Side-chain swaps in a minibinder against a GntR-type protein

The starting design was a helical minibinder of 82 residues that sat with its second and third helices against the target, an HTH gntR-type domain-containing protein from Actinomycetes. Every structure and binding effect described here was predicted by computation, not measured.

Target sequence: MKDPITGLGASIQRQSTTDQAAEALRQAILSGRLPPGMPLREAALATELGISRSTVREAARTLASEGLVSHQMNRGIVVADITGPDIADIYAARTSVELTAADALTRTRDPEIYAKLADLVDQIEQAFAHGDVTAALDGDRLFHTTLVSATGSPRLRRFHAQLQQEQRLALALAERSRRELGRLTDDHRQLLDALHGSPEEARAELTAHLRAGAAELRRLLDLLAHRNERETPRG

Starting binder: MTEAEAEDLRRQMHGIASWLAEKVRRDPNADENQKDMVPAQLGAFERRLERAIARGDLEGGRRTIANLRKLKRMVLQALRRA

In silico complex, binder last:
């Protein structure tokens, strides 16, 4: 038992603390506890979390790379604000990546990918049966992540994952009522059927699926913006 | 697909969907999310059946009914409380 083992434990522990801080902040942002535009004050966070300011900065850099926070002059690091135009842009980027994936899947007909997608459709339908909004949203995310795996491109996978993270932020910030999210129409079985069809059928259905999702999320964000204006003493 | 076959599929769809929607609406174990999410899924099944009928796809229509029965079993299981 020598020096290599001793040093290794210390390194892992420091990374785990930064990862834990990032996860705690991520959860607070995605739950809506830290609302859009809210400053993340390093000293206050360090005190609250019982960690060093340098660890808070490292965690914030991780969140910035994920699009959950941004640096603003004179305000420091703030929780990102996702707007209707941002949603349109996110979904435009998703459409480009996911159409590439649909082309790859309809060309290769990889049975393992189709099987995973079918299992996820079953899971989404099960979530609806149980009224489990969180599981339904997770199944949606995993369905599209699995579809993108058909590209065989780690870069496209990472880019798409970042886009989905930004979308999750919008969902977390836009919806305090899980009932509204649970009422969104979600027909991944129809999409899977189209992905078994011709490339043209797959592209058309995927485009329509994503367009409907973008429109619904933008509508939800607009409803929240109007509510916040009424509740804020200064508009 | 014949007109008689399409009518039979529609009758099966309507019977199962109407019964299940009412079951969820009235069941004391159903929470508010189930009362919204299950009818949305039933609507998706109805639209899927109509597409199969419009294409003359009898097998797709029968598969849609089989999957609807699967959904019914899932919902009934979910309504049973531990």
């Amino acid at each position: 038992m020598k020096d290599p083992i001793t040093g290794l434990g210390a390194s892992i522990q420091r990374q785990s603390t930064t990862d834990q801080a990032a996860e705690a902040l991520r959860q607070a942002i995605l739950s809506g506890r830290l609302p859009p535009g809210m400053p993340l004050r390093e000293a206050a966070l360090a005190t609250e979390l019982g960690i060093s300011r340098s660890t808070v900065r490292e965690a914030a850099r991780t969140l910035a790379s994920e699009g959950l926070v941004s640096h603003q002059m004179n305000r420091g690091i703030v929780v990102a604000d996702i707007t209707g135009p941002d949603i349109a842009d996110i979904y435009a980027a998703r459409t480009s990546v996911e159409l590439t994936a649909a082309d790859a899947l309809t060309r290769t007909r990889d049975p393992e990918i189709y099987a995973k997608l079918a299992d996820l459709v079953d899971q989404i339908e099960q979530a609806f049966a149980h009224g489990d909004v969180t599981a339904a949203l997770d199944g949606d995310r995993l369905f599209h992540t699995t579809l993108v795996s058909a590209t065989g491109s780690p870069r496209l996978r990472r880019f798409h994952a970042q886009l989905q993270q930004e979308q999750r932020l919008a969902l977390a910030l836009a919806e305090r009522s899980r009932r509204e999210l649970g009422r969104l129409t979600d027909d991944h079985r129809q999409l899977l059927d189209a992905l078994h069809g011709s490339p043209e059928e797959a592209r058309a259905e995927l485009t329509a699926h994503l367009r409907a999702g973008a429109a619904e999320l933008r509508r939800l964000l607009d409803l929240l913006a109007h509510r916040n204006e009424r509740e804020t003493p200064r508009g | 697909m014949t007109e008689a076959e399409a009518e039979d599929l529609r009758r099966q769809m309507h019977g199962i969907a109407s019964w299940l929607a009412e079951k969820v609406r009235r069941d004391p174990n159903a929470d508010e999310n189930q009362k919204d999410m299950v009818p949305a899924q039933l609507g998706a099944f109805e639209r899927r059946l109509e597409r199969a009928i419009a294409r003359g796809d009898l097998e797709g229509g029968r598969r849609t009914i089989a999957n609807l029965r699967k959904l019914k079993r899932m919902v009934l299981q979910a309504l049973r409380r531990a």

On binder helix 2, Asn33 and Gln34 hydrogen-bonded to the target's backbone, Met37 and Gln41 rested on target Phe128, and Arg48 formed a salt bridge with target Asp187. On helix 3, Lys70 paired with target Asp122, while Met74, Val75 and Ala78 lay along the target helix from Glu125 to His130. Each trial was compared with the parent sequence, meaning the best design up to that point.

1. The first trial changed arginine 51 to asparagine on binder helix 2, where the arginine had leaned on target Gln190. Relative to the parent sequence, the predicted interaction was neither stronger nor weaker, and the swap was not kept. Asn51 made no lasting contact, suggesting that the touch on Gln190 was worth little.

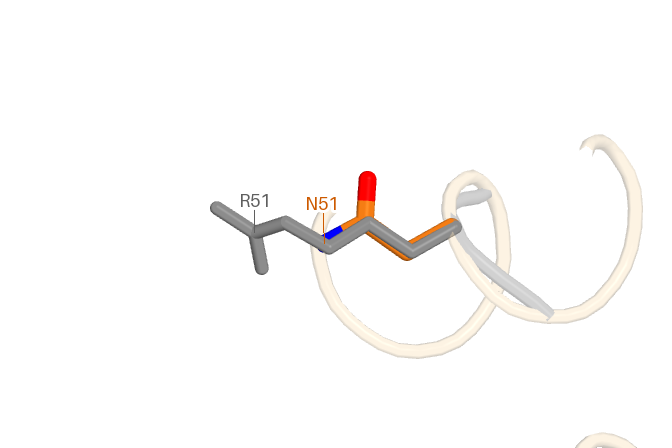
Arginine 51 (gray) to asparagine (orange), with the old binder laid onto the new pose and no target residue (blue in other close-ups) near enough to draw. Only one of the repeated predictions is pictured each time, with dashes for its possible hydrogen bonds; only those that persist from model to model count as bonds in the text.

2. Glutamine 34 to arginine altered a helix 2 residue that hydrogen-bonded to the backbone of target Ala129 and lay against His130. The variant lost a great deal of predicted strength and was dropped. Arg34 kept both contacts, and the binder even gained others, so the contacts did not explain the loss.

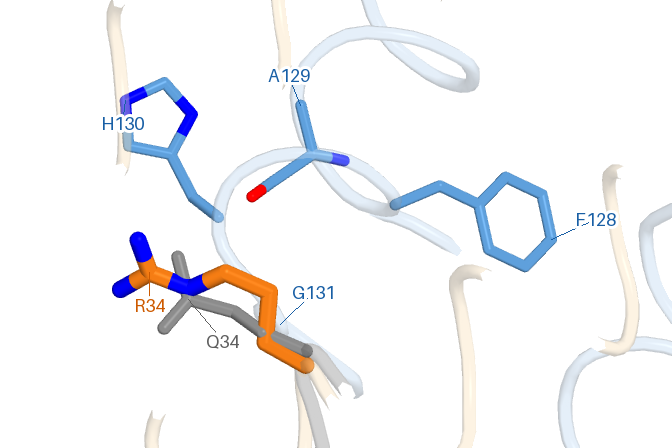
Glutamine 34 to arginine beside target Phe128, Ala129, His130 and Gly131.

3. Alanine 40 to leucine enlarged a helix 2 side chain that had no regular contact with the target. With this swap in place, the binder was predicted to bind better, and it became the parent sequence. Leu40 reached target Gly182 and Arg183, probably covering surface that alanine was too short to bury. Glycine has no side chain, which lets a nonpolar partner settle close to the backbone.

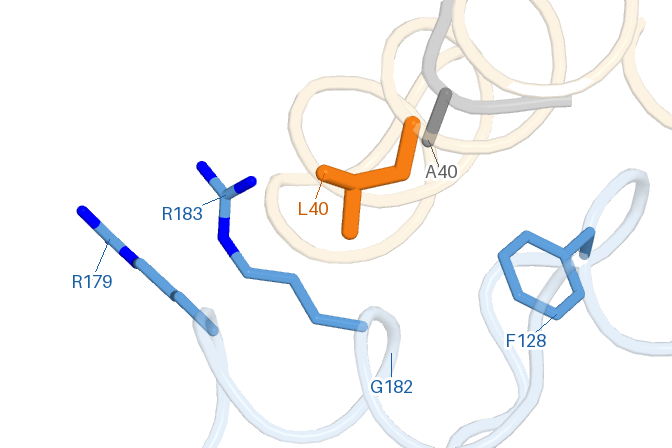
Alanine 40 to leucine among target Phe128, Arg179, Gly182 and Arg183.

4. Next came arginine 51 to glycine. In the new parent sequence, this arginine touched target Gln190 and also formed a salt bridge with Asp187. The binder ended up with far worse predicted binding, and the swap was discarded. Gly51 made neither contact. Since asparagine had been tolerated without a steady contact, a likely contributor was glycine's flexibility, which destabilizes helices.

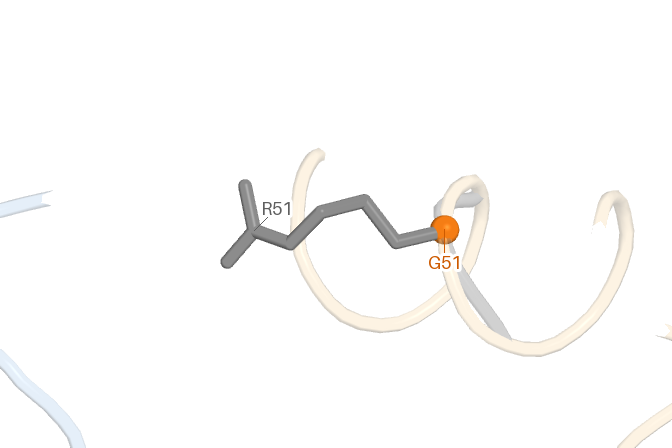
Arginine 51 to glycine, with the old binder laid onto the new pose and no target residue within drawing range.

5. Lysine 70 to histidine replaced the helix 3 residue that paired with target Asp122 while sitting near the similarly charged Arg189. The swap was expected to lower affinity sharply, so lysine stayed. His70 found no stable partner. Shorter and mostly uncharged, histidine presumably could not replace the salt bridge.

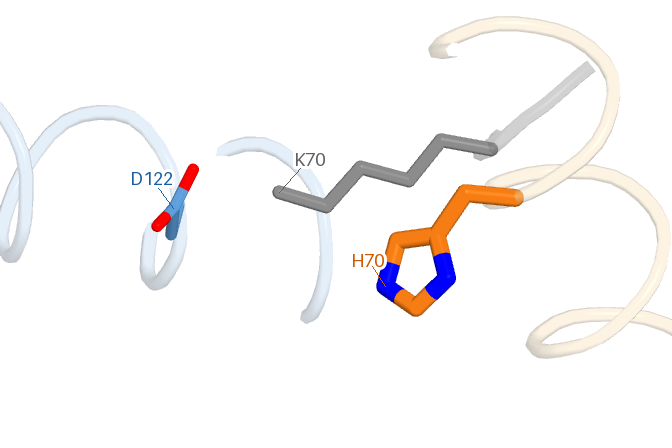
Lysine 70 to histidine with target Asp122.

6. This trial combined aspartate 31 to asparagine, glutamine 34 to phenylalanine, aspartate 36 to tyrosine and methionine 37 to valine. Asp31, in a binder loop, had grazed target His130. On helix 2, Gln34 had held target Ala129 and His130, Asp36 had paired with Arg179, and Met37 had covered Phe128 and Gly131 to Val133. The set was computed to be far looser than the parent sequence and was dropped. The variant could not be placed reliably on the target. Giving up a hydrogen bond, a charge pair and methionine's reach may all have mattered, but no swap could be singled out.

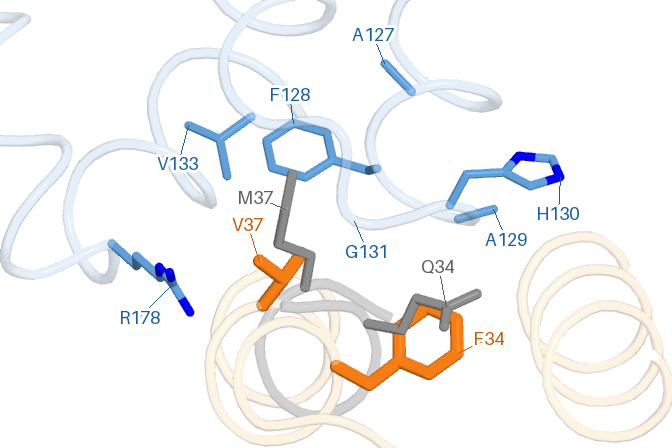
Methionine 37 to valine and glutamine 34 to phenylalanine near target Ala127 to Gly131, Val133 and Arg178.

7. Alanine 44 to arginine lengthened a helix 2 residue that only brushed target Asp186 and Asp187. Relative to the parent sequence, it made the predicted interaction stronger, and it was carried forward. Arg44 lay against target Phe128 and both aspartates and hydrogen-bonded to the backbone of Gly182 and Thr185. Filling this space beside the acidic loop apparently outweighed the loss of a salt bridge between binder Arg47 and target Asp186.

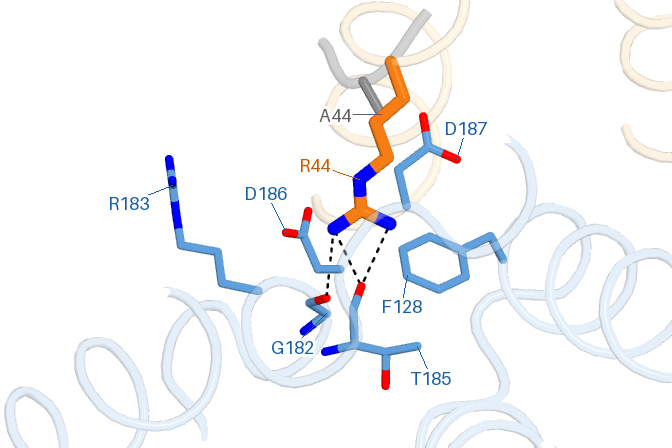
Alanine 44 to arginine with target Phe128, Gly182, Arg183 and Thr185 to Asp187.

8. Arginine 81 to glutamate reversed a charge at the end of helix 3, where the arginine had no settled target partner. The variant lost much of the parent sequence's predicted strength and was set aside. No trustworthy bound arrangement emerged, so there were no contacts to explain why.

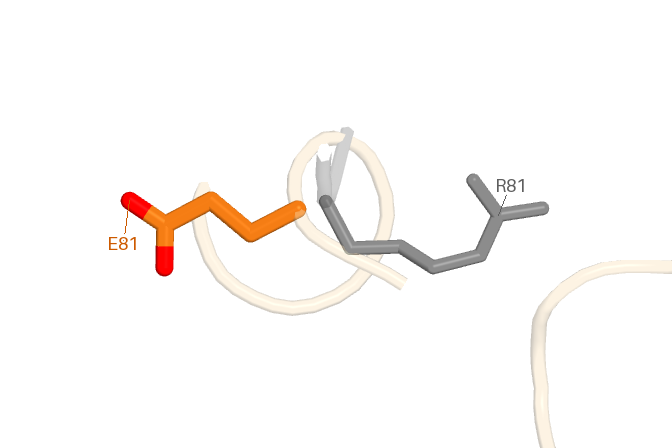
Arginine 81 to glutamate, with the variant laid onto the earlier design's pose and no target residue near enough to draw.

9. Phenylalanine 45 to serine took an aromatic ring from helix 2, where it had just skimmed target Glu125. With serine in place, the binder was predicted to bind far worse, so phenylalanine stayed. The variant's position on the target was uncertain. The ring may have supported the binder's own fold, given how little of the target it touched.

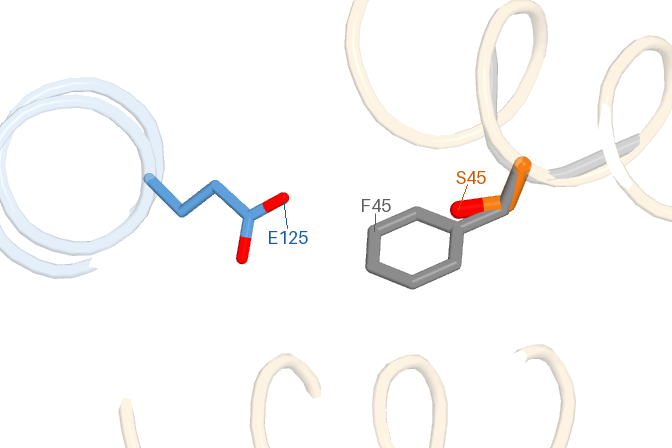
Phenylalanine 45 to serine near target Glu125, with the variant laid onto the earlier design's pose.

10. Four swaps came together: glutamine 12 to arginine on helix 1, and asparagine 67 to histidine, leucine 71 to phenylalanine and arginine 81 to glutamate on helix 3. Asn67 had lightly touched target Arg189, Leu71 had grazed Glu125 and Ala129, and the other two had no steady partners. The binder ended up with better predicted binding and became the parent sequence. His67 hydrogen-bonded to target Arg189, Phe71 spread over Glu125, Phe128 and Ala129, and Glu81 hydrogen-bonded to His130, while Arg12 stayed off the interface. A closer fit along helix 3 was a plausible cause, though no single swap could take the credit. Glu81 had fared badly alone, so its effect probably depended on its companions.

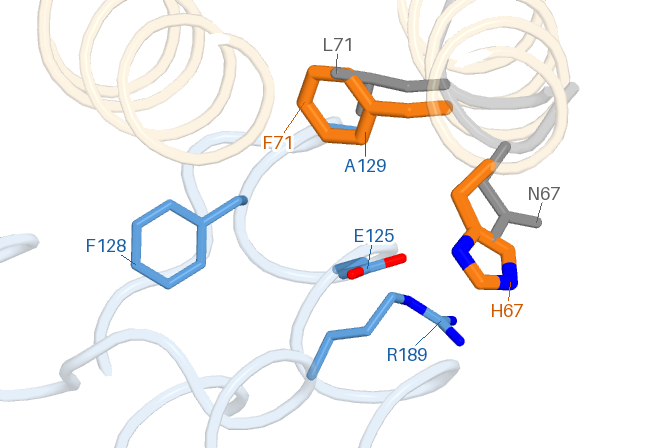
Leucine 71 to phenylalanine and asparagine 67 to histidine with target Glu125, Phe128, Ala129 and Arg189.

11. Arginine 44 to tyrosine changed the helix 2 residue that lay against target Phe128, Asp186 and Asp187 and bonded to the Thr185 backbone. The swap was expected to leave affinity about intact, and arginine was retained. Tyr44 reproduced those contacts, while binder Glu32 and Asp36 gained salt bridges to target Arg179. Reach and hydrogen bonding therefore seemed more important here than positive charge.

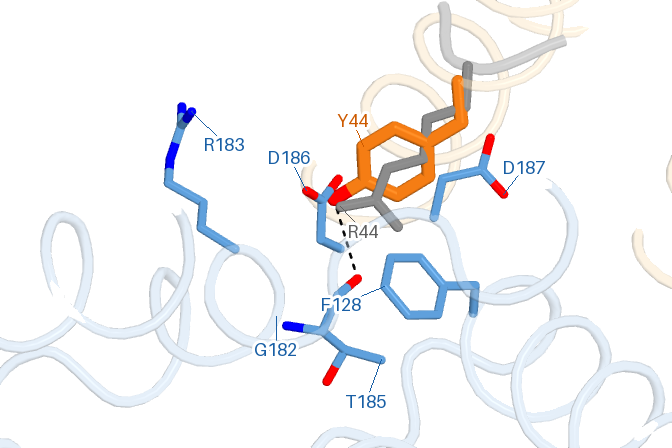
Arginine 44 to tyrosine with target Phe128, Gly182, Arg183 and Thr185 to Asp187.

12. This trial joined arginine 44 to proline and arginine 48 to lysine on helix 2 with histidine 67 to asparagine and methionine 74 to glutamine on helix 3. On the target, Arg44 had spanned Phe128 and the acidic loop, Arg48 had paired with Asp187, His67 had bonded to Arg189, and Met74 had covered Glu125 and Gln126. The modelled binding was far looser, and none of the swaps was kept. Pro44 touched only Asp187, Lys48 switched to Asp193, Asn67 hardly reached Arg189, and Gln74 held only Gln126. Proline's tendency to break helices made it a suspect, but it was not tested alone.

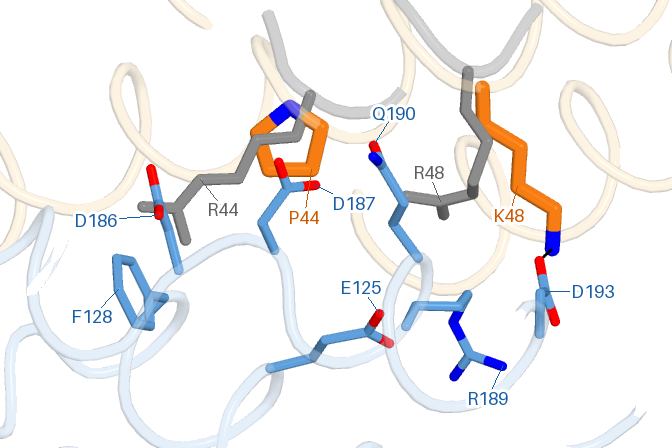
Arginine 44 to proline and arginine 48 to lysine, with target residues including Phe128, Asp186, Asp187, Arg189 and Asp193.

13. Arginine 51 to leucine replaced a helix 2 side chain that by then hydrogen-bonded to target Gln190. Relative to the parent sequence, the predicted interaction was essentially unchanged, and the swap was not adopted. Leu51 only brushed Gln190. Together with the asparagine and glycine results, this suggested that keeping the helix steady mattered more here than any particular contact.

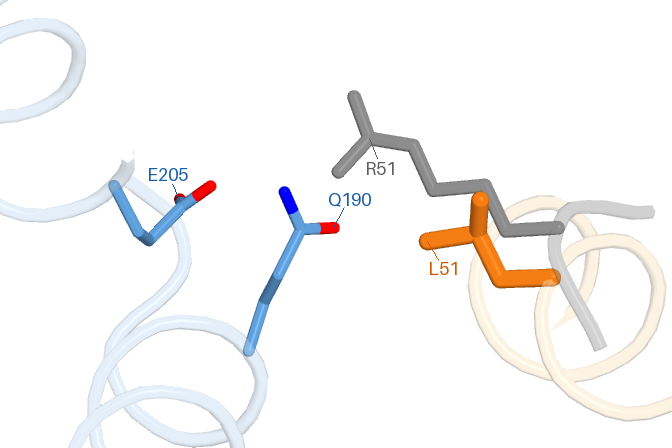
Arginine 51 to leucine near target Gln190 and Glu205.

14. Methionine 74 to leucine altered the helix 3 residue lying across target Glu125 and Gln126. The variant roughly kept the predicted strength of the parent sequence, which stayed in place. Leu74 touched only Gln126 and binder Glu81 lost its bond to target His130, but binder Arg48 gained a salt bridge to target Glu125. These shifts may have offset one another.

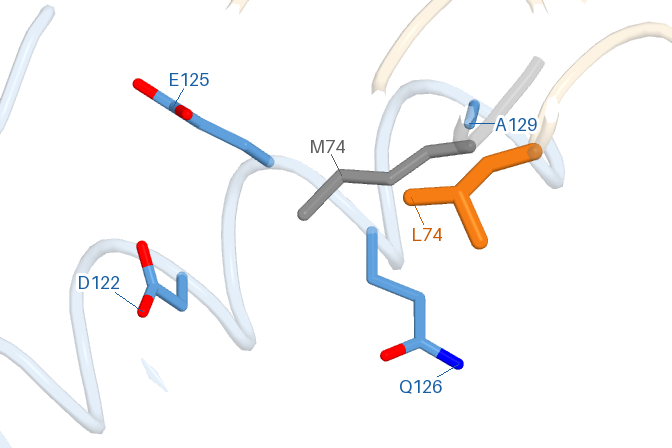
Methionine 74 to leucine with target Asp122, Glu125, Gln126 and Ala129.

15. Methionine 37 to phenylalanine, valine 38 to tyrosine and arginine 44 to tyrosine on helix 2 came with valine 75 to threonine on helix 3. Met37 had nestled among target Phe128, Gly131, Val133 and Gly182, and Arg44 had spanned Phe128 and the acidic loop. Val75 had rested on target Ala129, while Val38 grazed it and Phe128. With these swaps in place, the binder was predicted to bind far worse, and the set was rejected. Phe37 kept only Phe128, Tyr38 bonded to the Ala129 backbone, and Thr75 scarcely met Ala129. Binder Leu40, Gln41 and Tyr44 all came away from target Phe128, and Arg48 lost its salt bridge. Because Tyr44 alone had been tolerated, the added bulk at 37 and 38 may have displaced helix 2, though neither swap was isolated.

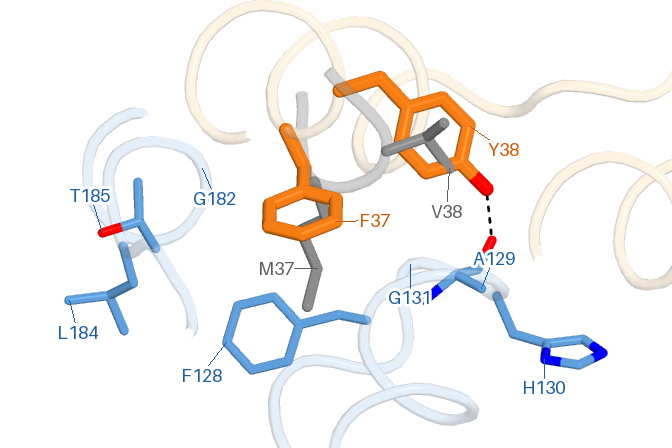
Methionine 37 to phenylalanine and valine 38 to tyrosine near target Phe128 to Gly131, Gly182, Leu184 and Thr185.

The best design overall came from trial 10 and was predicted to bind far better than the start. It carried Leu40 from trial 3 and Arg44 from trial 7, along with Arg12, His67, Phe71 and Glu81.

Final binder: MTEAEAEDLRRRMHGIASWLAEKVRRDPNADENQKDMVPLQLGRFERRLERAIARGDLEGGRRTIAHLRKFKRMVLQALREA

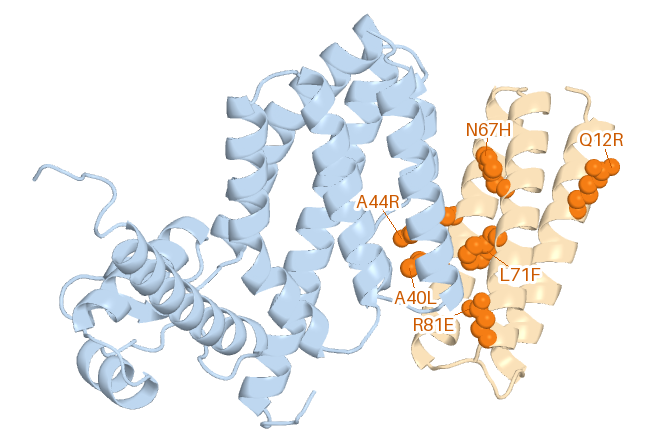
The whole final complex, with the target pale blue, the binder pale orange and the side chains that differ from the start as orange spheres.

The predictions favored a binder that surrounded target Phe128 and covered the neighboring surface. That meant a flexible nonpolar side chain at binder position 37, leucine at 40, glutamine at 41 and, as part of a group of swaps, phenylalanine at 71. Position 44 did best with a large hydrogen-bonding residue, arginine or tyrosine, that reached the backbone of the target's acidic loop, and position 74 accepted methionine or leucine.

Around that center, the favored design kept Asn33 and Gln34 on the target's backbone, Arg48 and Lys70 opposite target Asp187 and Asp122, and His67 against target Arg189. The predictions argued against glycine at the otherwise tolerant position 51, arginine at 34, serine at 45, histidine at 70 and glutamate at 81 on its own. Less certainly, since they appeared only in combinations, proline at 44 and paired aromatic rings at 37 and 38 were also best avoided.